Mutating a minibinder against the bacterial nitrogen regulatory protein P-II

The starting design is a 74-residue minibinder that lays two strands and a helix against a largely helical patch of nitrogen regulatory protein P-II. The structures are computed, and every effect on binding is a call based on how a prediction rates the interface, with nothing measured.

Target: MKLLRVEIIANRSIEEDMHDAFRKAGIVRHYTKFPVVHGVGTSGPRRGDHVWPEENFVLTTYCEEEELDAIVDVVRELKDFFCDEGIKVFVSKAKEIL

Starting design: GRLQVLVKREPDGFVAMVRVGDRVAVLEAKASDEEVEEILVEKLREVAEEYGLSEEQYAELLEELVKKVRRRLQ

The two are predicted to dock like this:
């Protein structure tokens, strides 16, 4: 049984949709979120404009592999639908000491 | 299965995704802000008939669609 740390970095524009999707799927019941962070990247359909810092959020949750699969399925659907928004998911192994 | 609606605004209208378990439908409304809700609601009715949704499933999806369309019109 392996504990995983899932980190999601996503554009604030999809924040409510992500929470709704997790709630409906019954996953990510416990999480920590950094509600506003800034980064530089490309998003949206505009061309020729200056690249402006994006407002993102970072959501972290700890889970086992079965829940990770469900999280990825939900986020993939959001990423496919909101294809112009930045959404990234990272996973690492974790151990809860206390 | 899971019932879900996603809605996004586009330059010339709205797009919605409707999920019923493993089945997914994409609804498009290329119209003015005053017309998009009615168009998407009619398209949702067509999906409900095609998928054979119960009255409860249809009502849940309809409520979510209208709520999310109106949120995007704000």
């Amino acid at each position: 049984m392996k504990l995983l740390r899932v980190e999601i970095i996503a554009n604030r524009s999809i924040e409510e949709d992500m929470h709704d999707a997790f709630r409906k799927a019954g996953i990510v019941r416990h999480y920590t979120k950094f509600p506003v962070v800034h980064g530089v990247g490309t998003s949206g359909p505009r061309r020729g404009d200056h690249v402006w810092p994006e407002e993102n959020f970072v959501l972290t949750t700890y889970c086992e592999e079965e829940e990770l699969d469900a999280i990825v399925d939900v986020v993939r659907e959001l990423k496919d639908f909101f294809c112009d928004e930045g959404i990234k998911v990272f996973v690492s192994k974790a151990k809860e000491i206390l | 299965g899971r019932l879900q609606v996603l809605v996004k605004r586009e330059p010339d209208g709205f797009v919605a995704m409707v999920r019923v378990g493993d089945r997914v439908a994409v609804l498009e409304a290329k119209a003015s802000d005053e017309e998009v809700e009615e168009i998407l609601v009619e398209k949702l009715r067509e999906v409900a008939e095609e998928y054979g949704l119960s009255e409860e499933q249809y009502a849940e999806l309809l409520e979510e669609l209208v709520k999310k369309v109106r949120r995007r019109l704000q």

From the binder's strands, Leu6, Lys8, Val15 and Met17 gather around the target's Phe81, while Arg19 and the loop residue Arg2 pair with the target's Glu77. From the binder's second helix, Glu64, Lys68, Arg71 and Arg72 form salt bridges along the target's Glu16, Asp17, Asp20 and Lys24. Each step mutates the template, meaning the best design so far.

The first step changes lysine 8 to glutamate, and the binder is predicted to be a far weaker hit than the template. Lys8, on the first strand, lies against the target's Phe81 and Phe82 and hydrogen-bonds to the Phe81 backbone. Glutamate is shorter and cannot donate that bond, which may be why the variant finds no reliable placement.

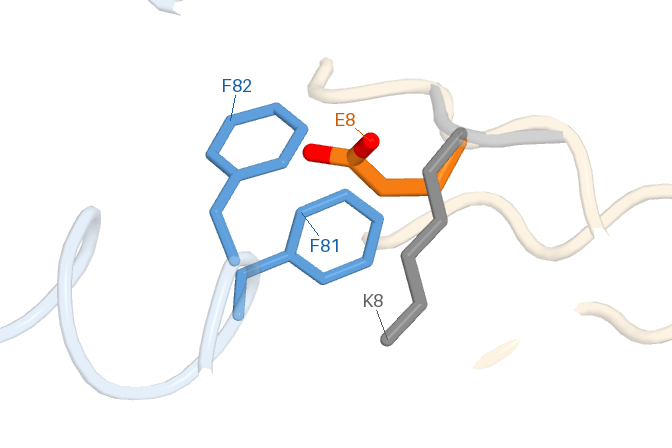
Lysine 8 to glutamate, laid onto the template's pose by Phe81 and Phe82, with the old side chain gray, the new one orange and target residues blue. These views use one predicted model apiece and draw its polar contacts as dashes; the text goes by what most predictions agree on, which may be fewer bonds.

With leucine 6 changed to alanine, the binder is expected to bind less readily. Leu6, on the same strand, touches the target's Asp17, Leu78, Phe81 and Phe82, whereas alanine reaches only the phenylalanines. Binder Gln4 gains contact with target Ala21, but Leu3 loses its backbone hydrogen bond to target Lys24, and Arg71 its bridge to target Asp17. A methyl group probably underfills this hydrophobic spot.

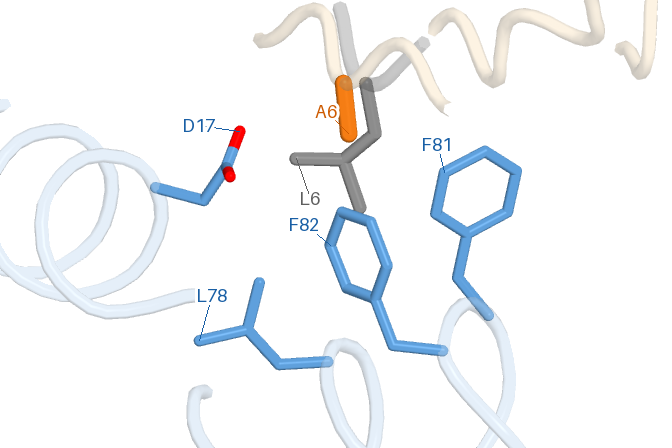
Leucine 6 to alanine, with the target's Asp17, Leu78, Phe81 and Phe82.

Judged against the template, leucine 6 to lysine greatly diminishes predicted binding. Leucine's nonpolar contacts give way to a model with no trustworthy pose. A charge is probably costly to bury beside the target's Leu78 and phenylalanines.

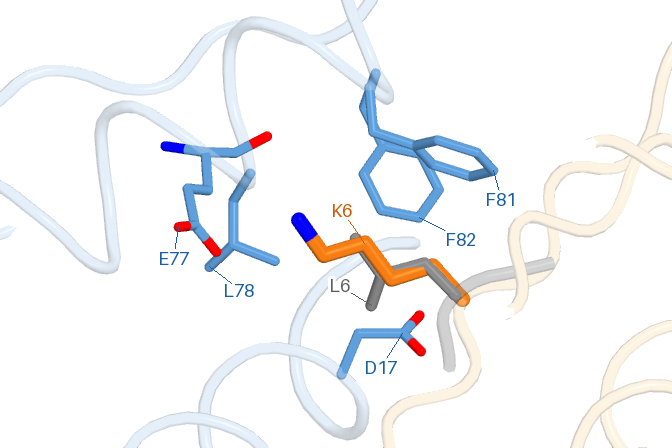
Leucine 6 to lysine, with the target's Asp17, Glu77, Leu78, Phe81 and Phe82.

Changing arginine 19 to lysine gives a comparable predicted hit, and the template stays. Either side chain reaches from the second strand to form a salt bridge with the target's Glu77, although binder Met17 loses touch with that glutamate. Keeping the positive charge appears sufficient here.

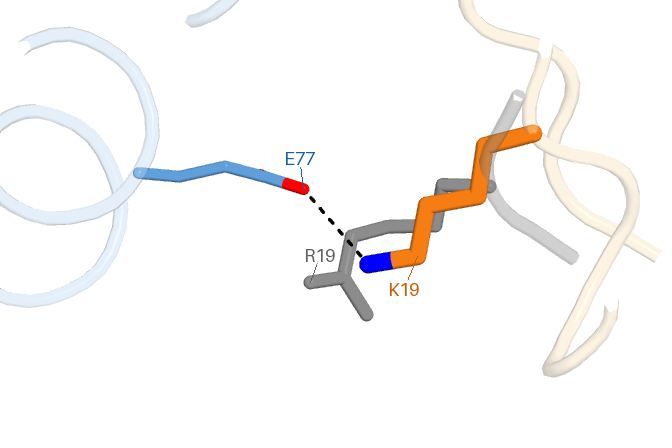
Arginine 19 to lysine, with the target's Glu77.

With glutamate 64 changed to aspartate, the binder is predicted to bind more readily, and this becomes the template. The shorter helix residue keeps the salt bridge to the target's Lys24, and binder Arg19 now also rests against target Glu77. However, Asp64 sits near the like-charged target Asp20, binder Lys68 nears target Lys24, and the Leu3 backbone bond disappears. These mixed changes do not clearly explain the gain.

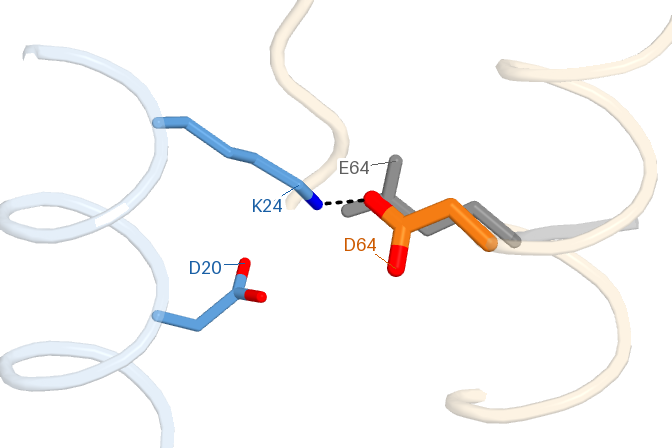
Glutamate 64 to aspartate, with the target's Asp20 and Lys24.

Against the new template, arginine 19 to lysine diminishes predicted binding. Lysine again keeps the bridge to the target's Glu77, and Met17 again loses that contact, while binder Arg72 gains a hydrogen bond to the backbone of target Ser13. This time, though, the arginine also had close packing against Glu77 to give up, which may be why a previously neutral mutation now has a cost.

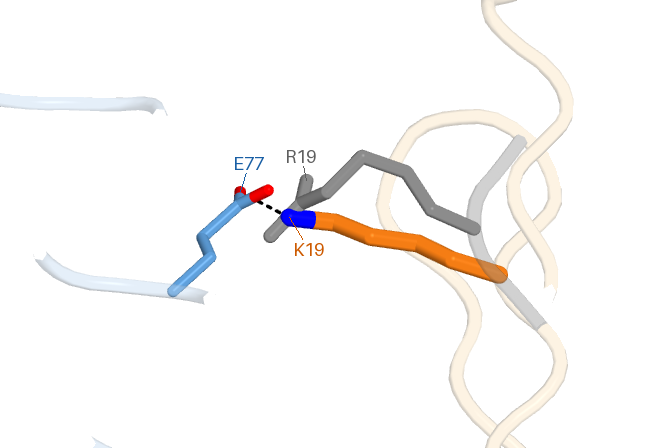
Arginine 19 to lysine on the Asp64 template, with the target's Glu77.

Lysine 8 to phenylalanine makes a far weaker hit in the prediction. The binder adopts a different pose, with the new ring against the target's Arg12 and Ser13 instead of Phe81 and Phe82. Like glutamate, phenylalanine cannot supply lysine's hydrogen bond, so that bond may help fix the binder's position.

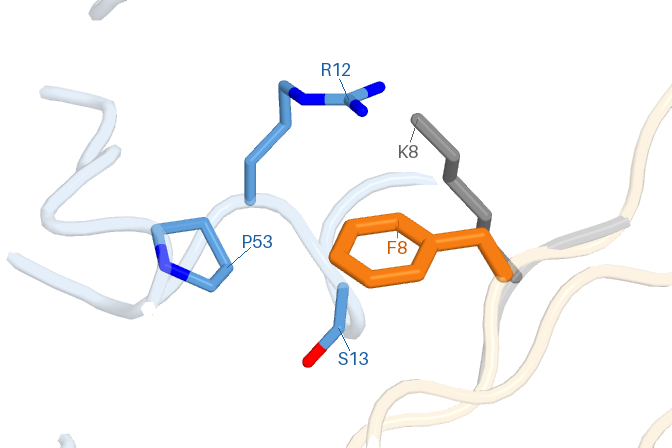
Lysine 8 to phenylalanine, with the old binder laid onto the new pose near the target's Arg12, Ser13 and Pro53.

After lysine 68 is changed to arginine, the binder is expected to bind less readily. The helix lysine bridges to the target's Asp20 and sits near its Lys24. Arginine bridges to both Asp17 and Asp20 and leans against the latter, while binder Glu60 pairs with Lys24. These contacts look favorable and leave the decline unexplained.

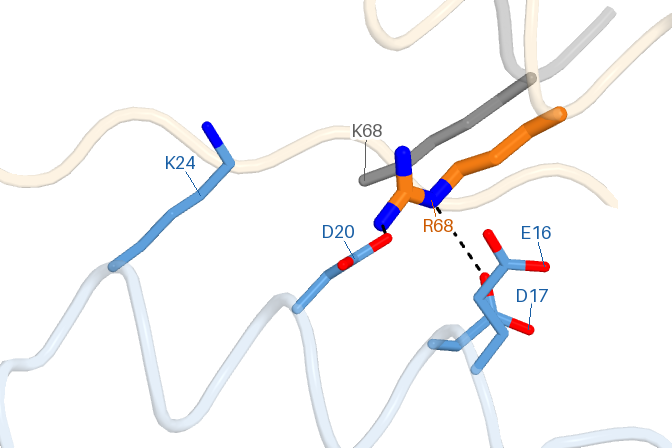
Lysine 68 to arginine, with the target's Glu16, Asp17, Asp20 and Lys24.

Judged against the current template, lysine 8 to glutamate sharply reduces predicted binding. Once more, no dependable pose emerges without lysine's contacts to the target's Phe81 and Phe82. The helix end at Phe81 exposes backbone oxygen, which should suit an amine much better than an acid.

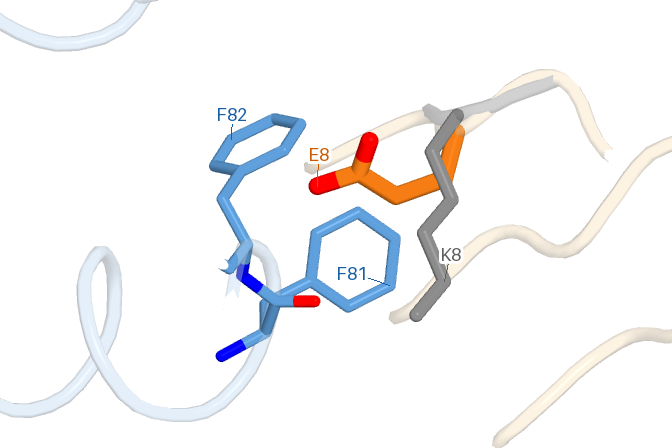
Lysine 8 to glutamate, laid onto the Asp64 template's pose by the target's Phe81 and Phe82.

Methionine 17 to phenylalanine yields a much weaker predicted hit. Methionine, on the second strand, fits against the target's Glu77 and Phe81. Phenylalanine meets the target's Phe81, Phe82, Cys83 and Glu85 in a changed pose, suggesting that a rigid ring cannot occupy the space a flexible chain does.

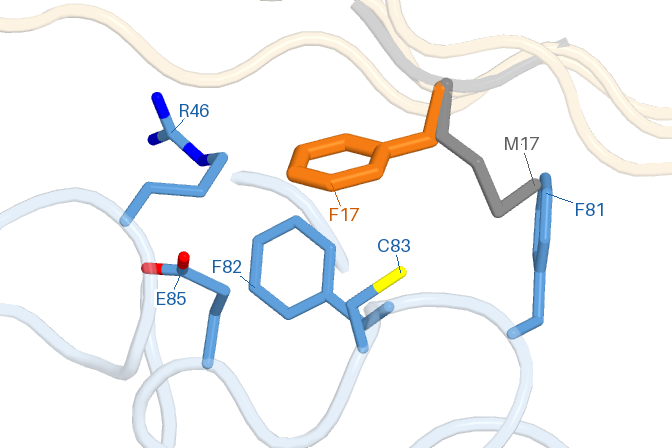
Methionine 17 to phenylalanine, with the old binder laid onto the new pose near the target's Arg46, Phe81, Phe82, Cys83 and Glu85.

With aspartate 64 changed to tyrosine, the binder is modelled as binding far less readily. Tyrosine lies along the target's Lys24 and hydrogen-bonds to it in place of the salt bridge. Binder Glu60 pairs with Lys24, and Leu6 and Lys68 reach target Asp17, but Val15 leaves target Phe81 and Arg19 no longer nestles against Glu77. The ring's bulk seems to disturb the strands' fit.

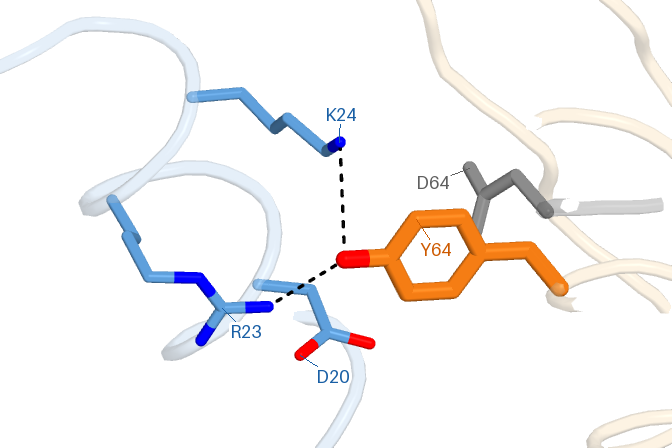
Aspartate 64 to tyrosine, with the target's Asp20, Arg23 and Lys24.

Relative to the template, aspartate 64 to asparagine confers diminished predicted binding. The amide is similar in size and removes the like-charge pairing with the target's Asp20, but offers Lys24 only a hydrogen bond. The salt bridge thus appears to be worth more than the repulsion costs.

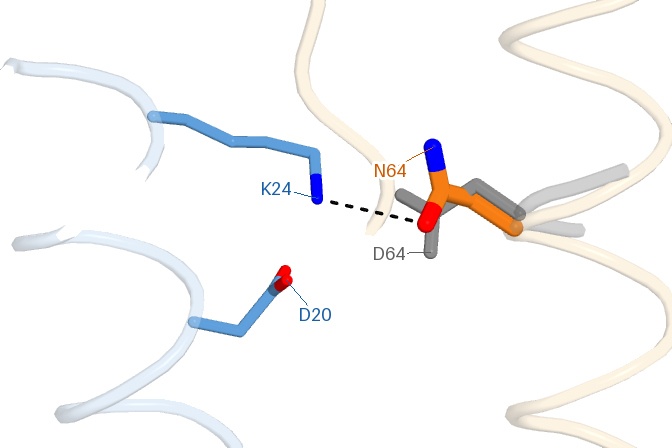
Aspartate 64 to asparagine, with the target's Asp20 and Lys24.

The binder with aspartate 64 changed to tryptophan is computed to be a far weaker hit. Tryptophan rests on the target's Asp20 and abandons Lys24. As with tyrosine, binder Glu60 and Lys68 gain salt bridges while Val15 and Arg19 lose packing. Both aromatics fare worse than asparagine, suggesting that bulk adds to the cost of losing the charge.

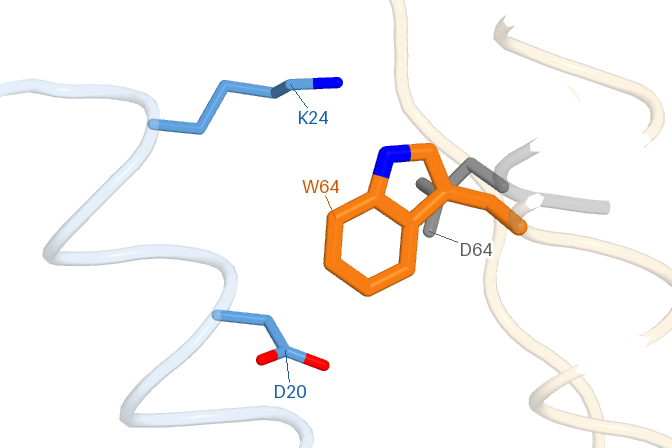
Aspartate 64 to tryptophan, with the target's Asp20 and Lys24.

With glutamine 4 changed to leucine, the binder is predicted to bind more readily, and the mutation joins Asp64 in the template. Both side chains reach from the first strand to the target's Ala21, but nonpolar leucine is plausibly the better partner for its methyl group. Binder Arg2 also settles against target Lys24, Arg72 bonds to the target's Ser13 backbone, and Lys68 no longer sits close to Lys24.

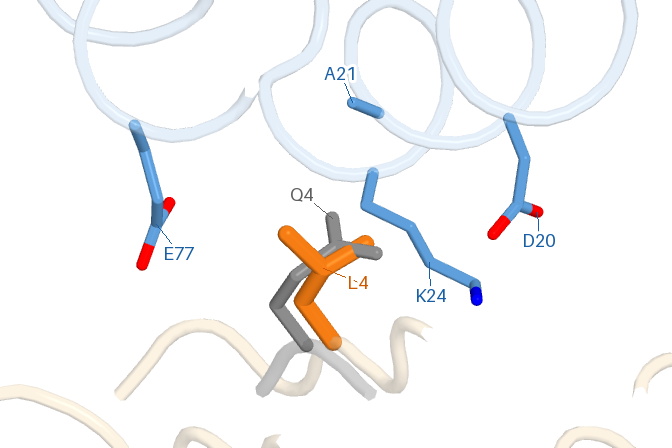
Glutamine 4 to leucine, with the target's Asp20, Ala21, Lys24 and Glu77.

Judged against this template, leucine 3 to methionine leaves predicted binding about the same and is not kept. Either strand residue only grazes the target's Lys24, so the side chain probably contributes little. Binder Lys68 drifts back toward Lys24 without evident cost.

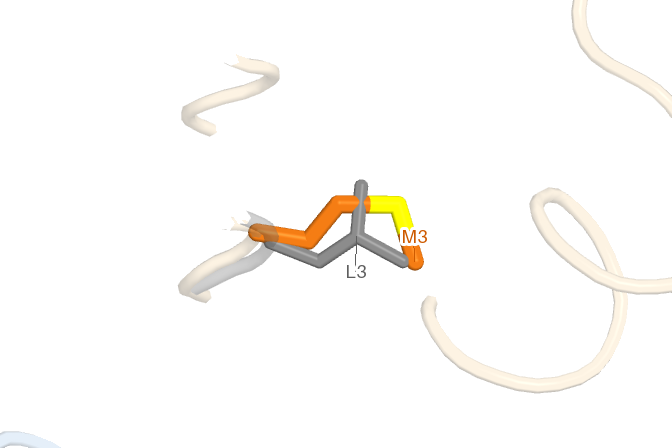
Leucine 3 to methionine, with no target residue close enough to be drawn.

Leucine 6 to glutamate gives a weaker predicted hit. Glutamate retains leucine's contacts with the target's Leu78, Phe81 and Phe82, but brings a negative charge near its Asp17 and Asp20. Together with alanine and lysine, this suggests that the position needs both bulk and nonpolar character.

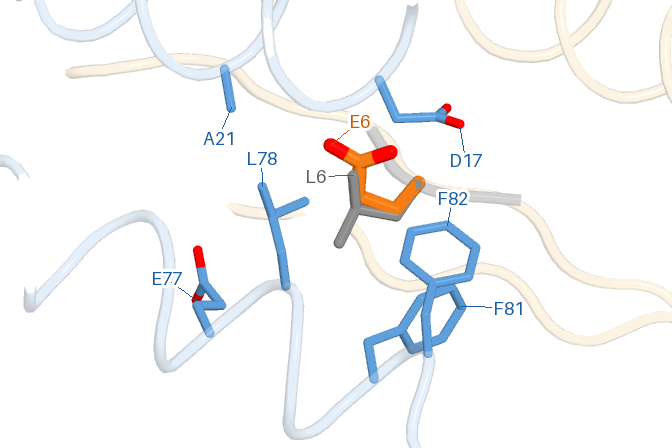
Leucine 6 to glutamate, with the target's Asp17, Ala21, Glu77, Leu78, Phe81 and Phe82.

With lysine 68 changed to valine, the binder is expected to bind much as before, and the template stays. Lysine here bridges to the target's Asp17 and Asp20, while valine just brushes Asp17. Binder Lys67 and Arg71 take up bridges to Asp20, and Asp64 is no longer close to it, which may offset the loss.

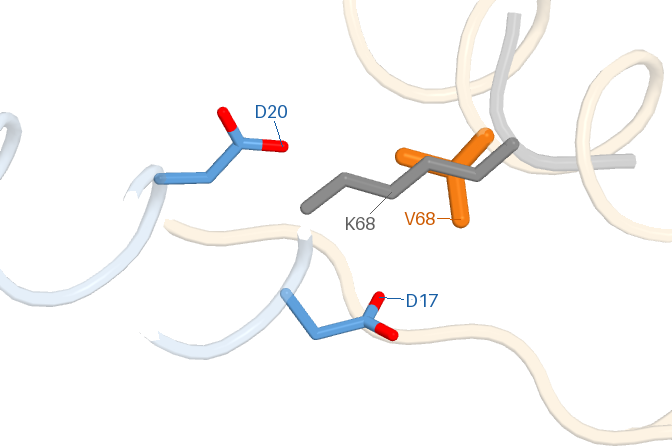
Lysine 68 to valine, with the target's Asp17 and Asp20.

The best design overall carries glutamate 64 to aspartate and glutamine 4 to leucine. Its predicted binding is far better than that of the starting design, and its interface is modelled with confidence.

Final design: GRLLVLVKREPDGFVAMVRVGDRVAVLEAKASDEEVEEILVEKLREVAEEYGLSEEQYAELLEDLVKKVRRRLQ

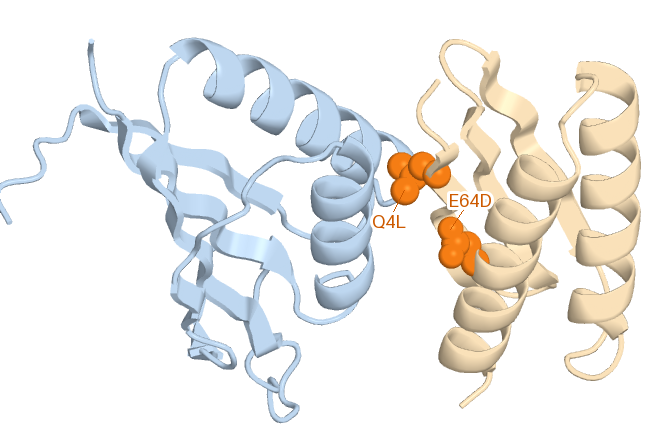
The final complex, with the target pale blue, the binder pale orange and the side chains of Leu4 and Asp64 as orange spheres.

Against this target, the predictions favor a close fit around its Leu78, Phe81 and Phe82. On the binder, that means leucine at position 6, flexible methionine at 17 alongside Val15, and lysine at 8 to hydrogen-bond to the Phe81 backbone. They also favor leucine at 4 over the target's Ala21, arginine at 19 against its Glu77, and a short acid at 64 facing its Lys24. Basic residues on the binder's helix complement the target's Glu16, Asp17 and Asp20, although position 68 tolerates valine, just as position 3 tolerates methionine. The changes to avoid, by these predictions, are a charged or tiny side chain at 6, an acid at 8, aromatic rings at 8, 17 or 64, loss of the charge at 64, and arginine at 68.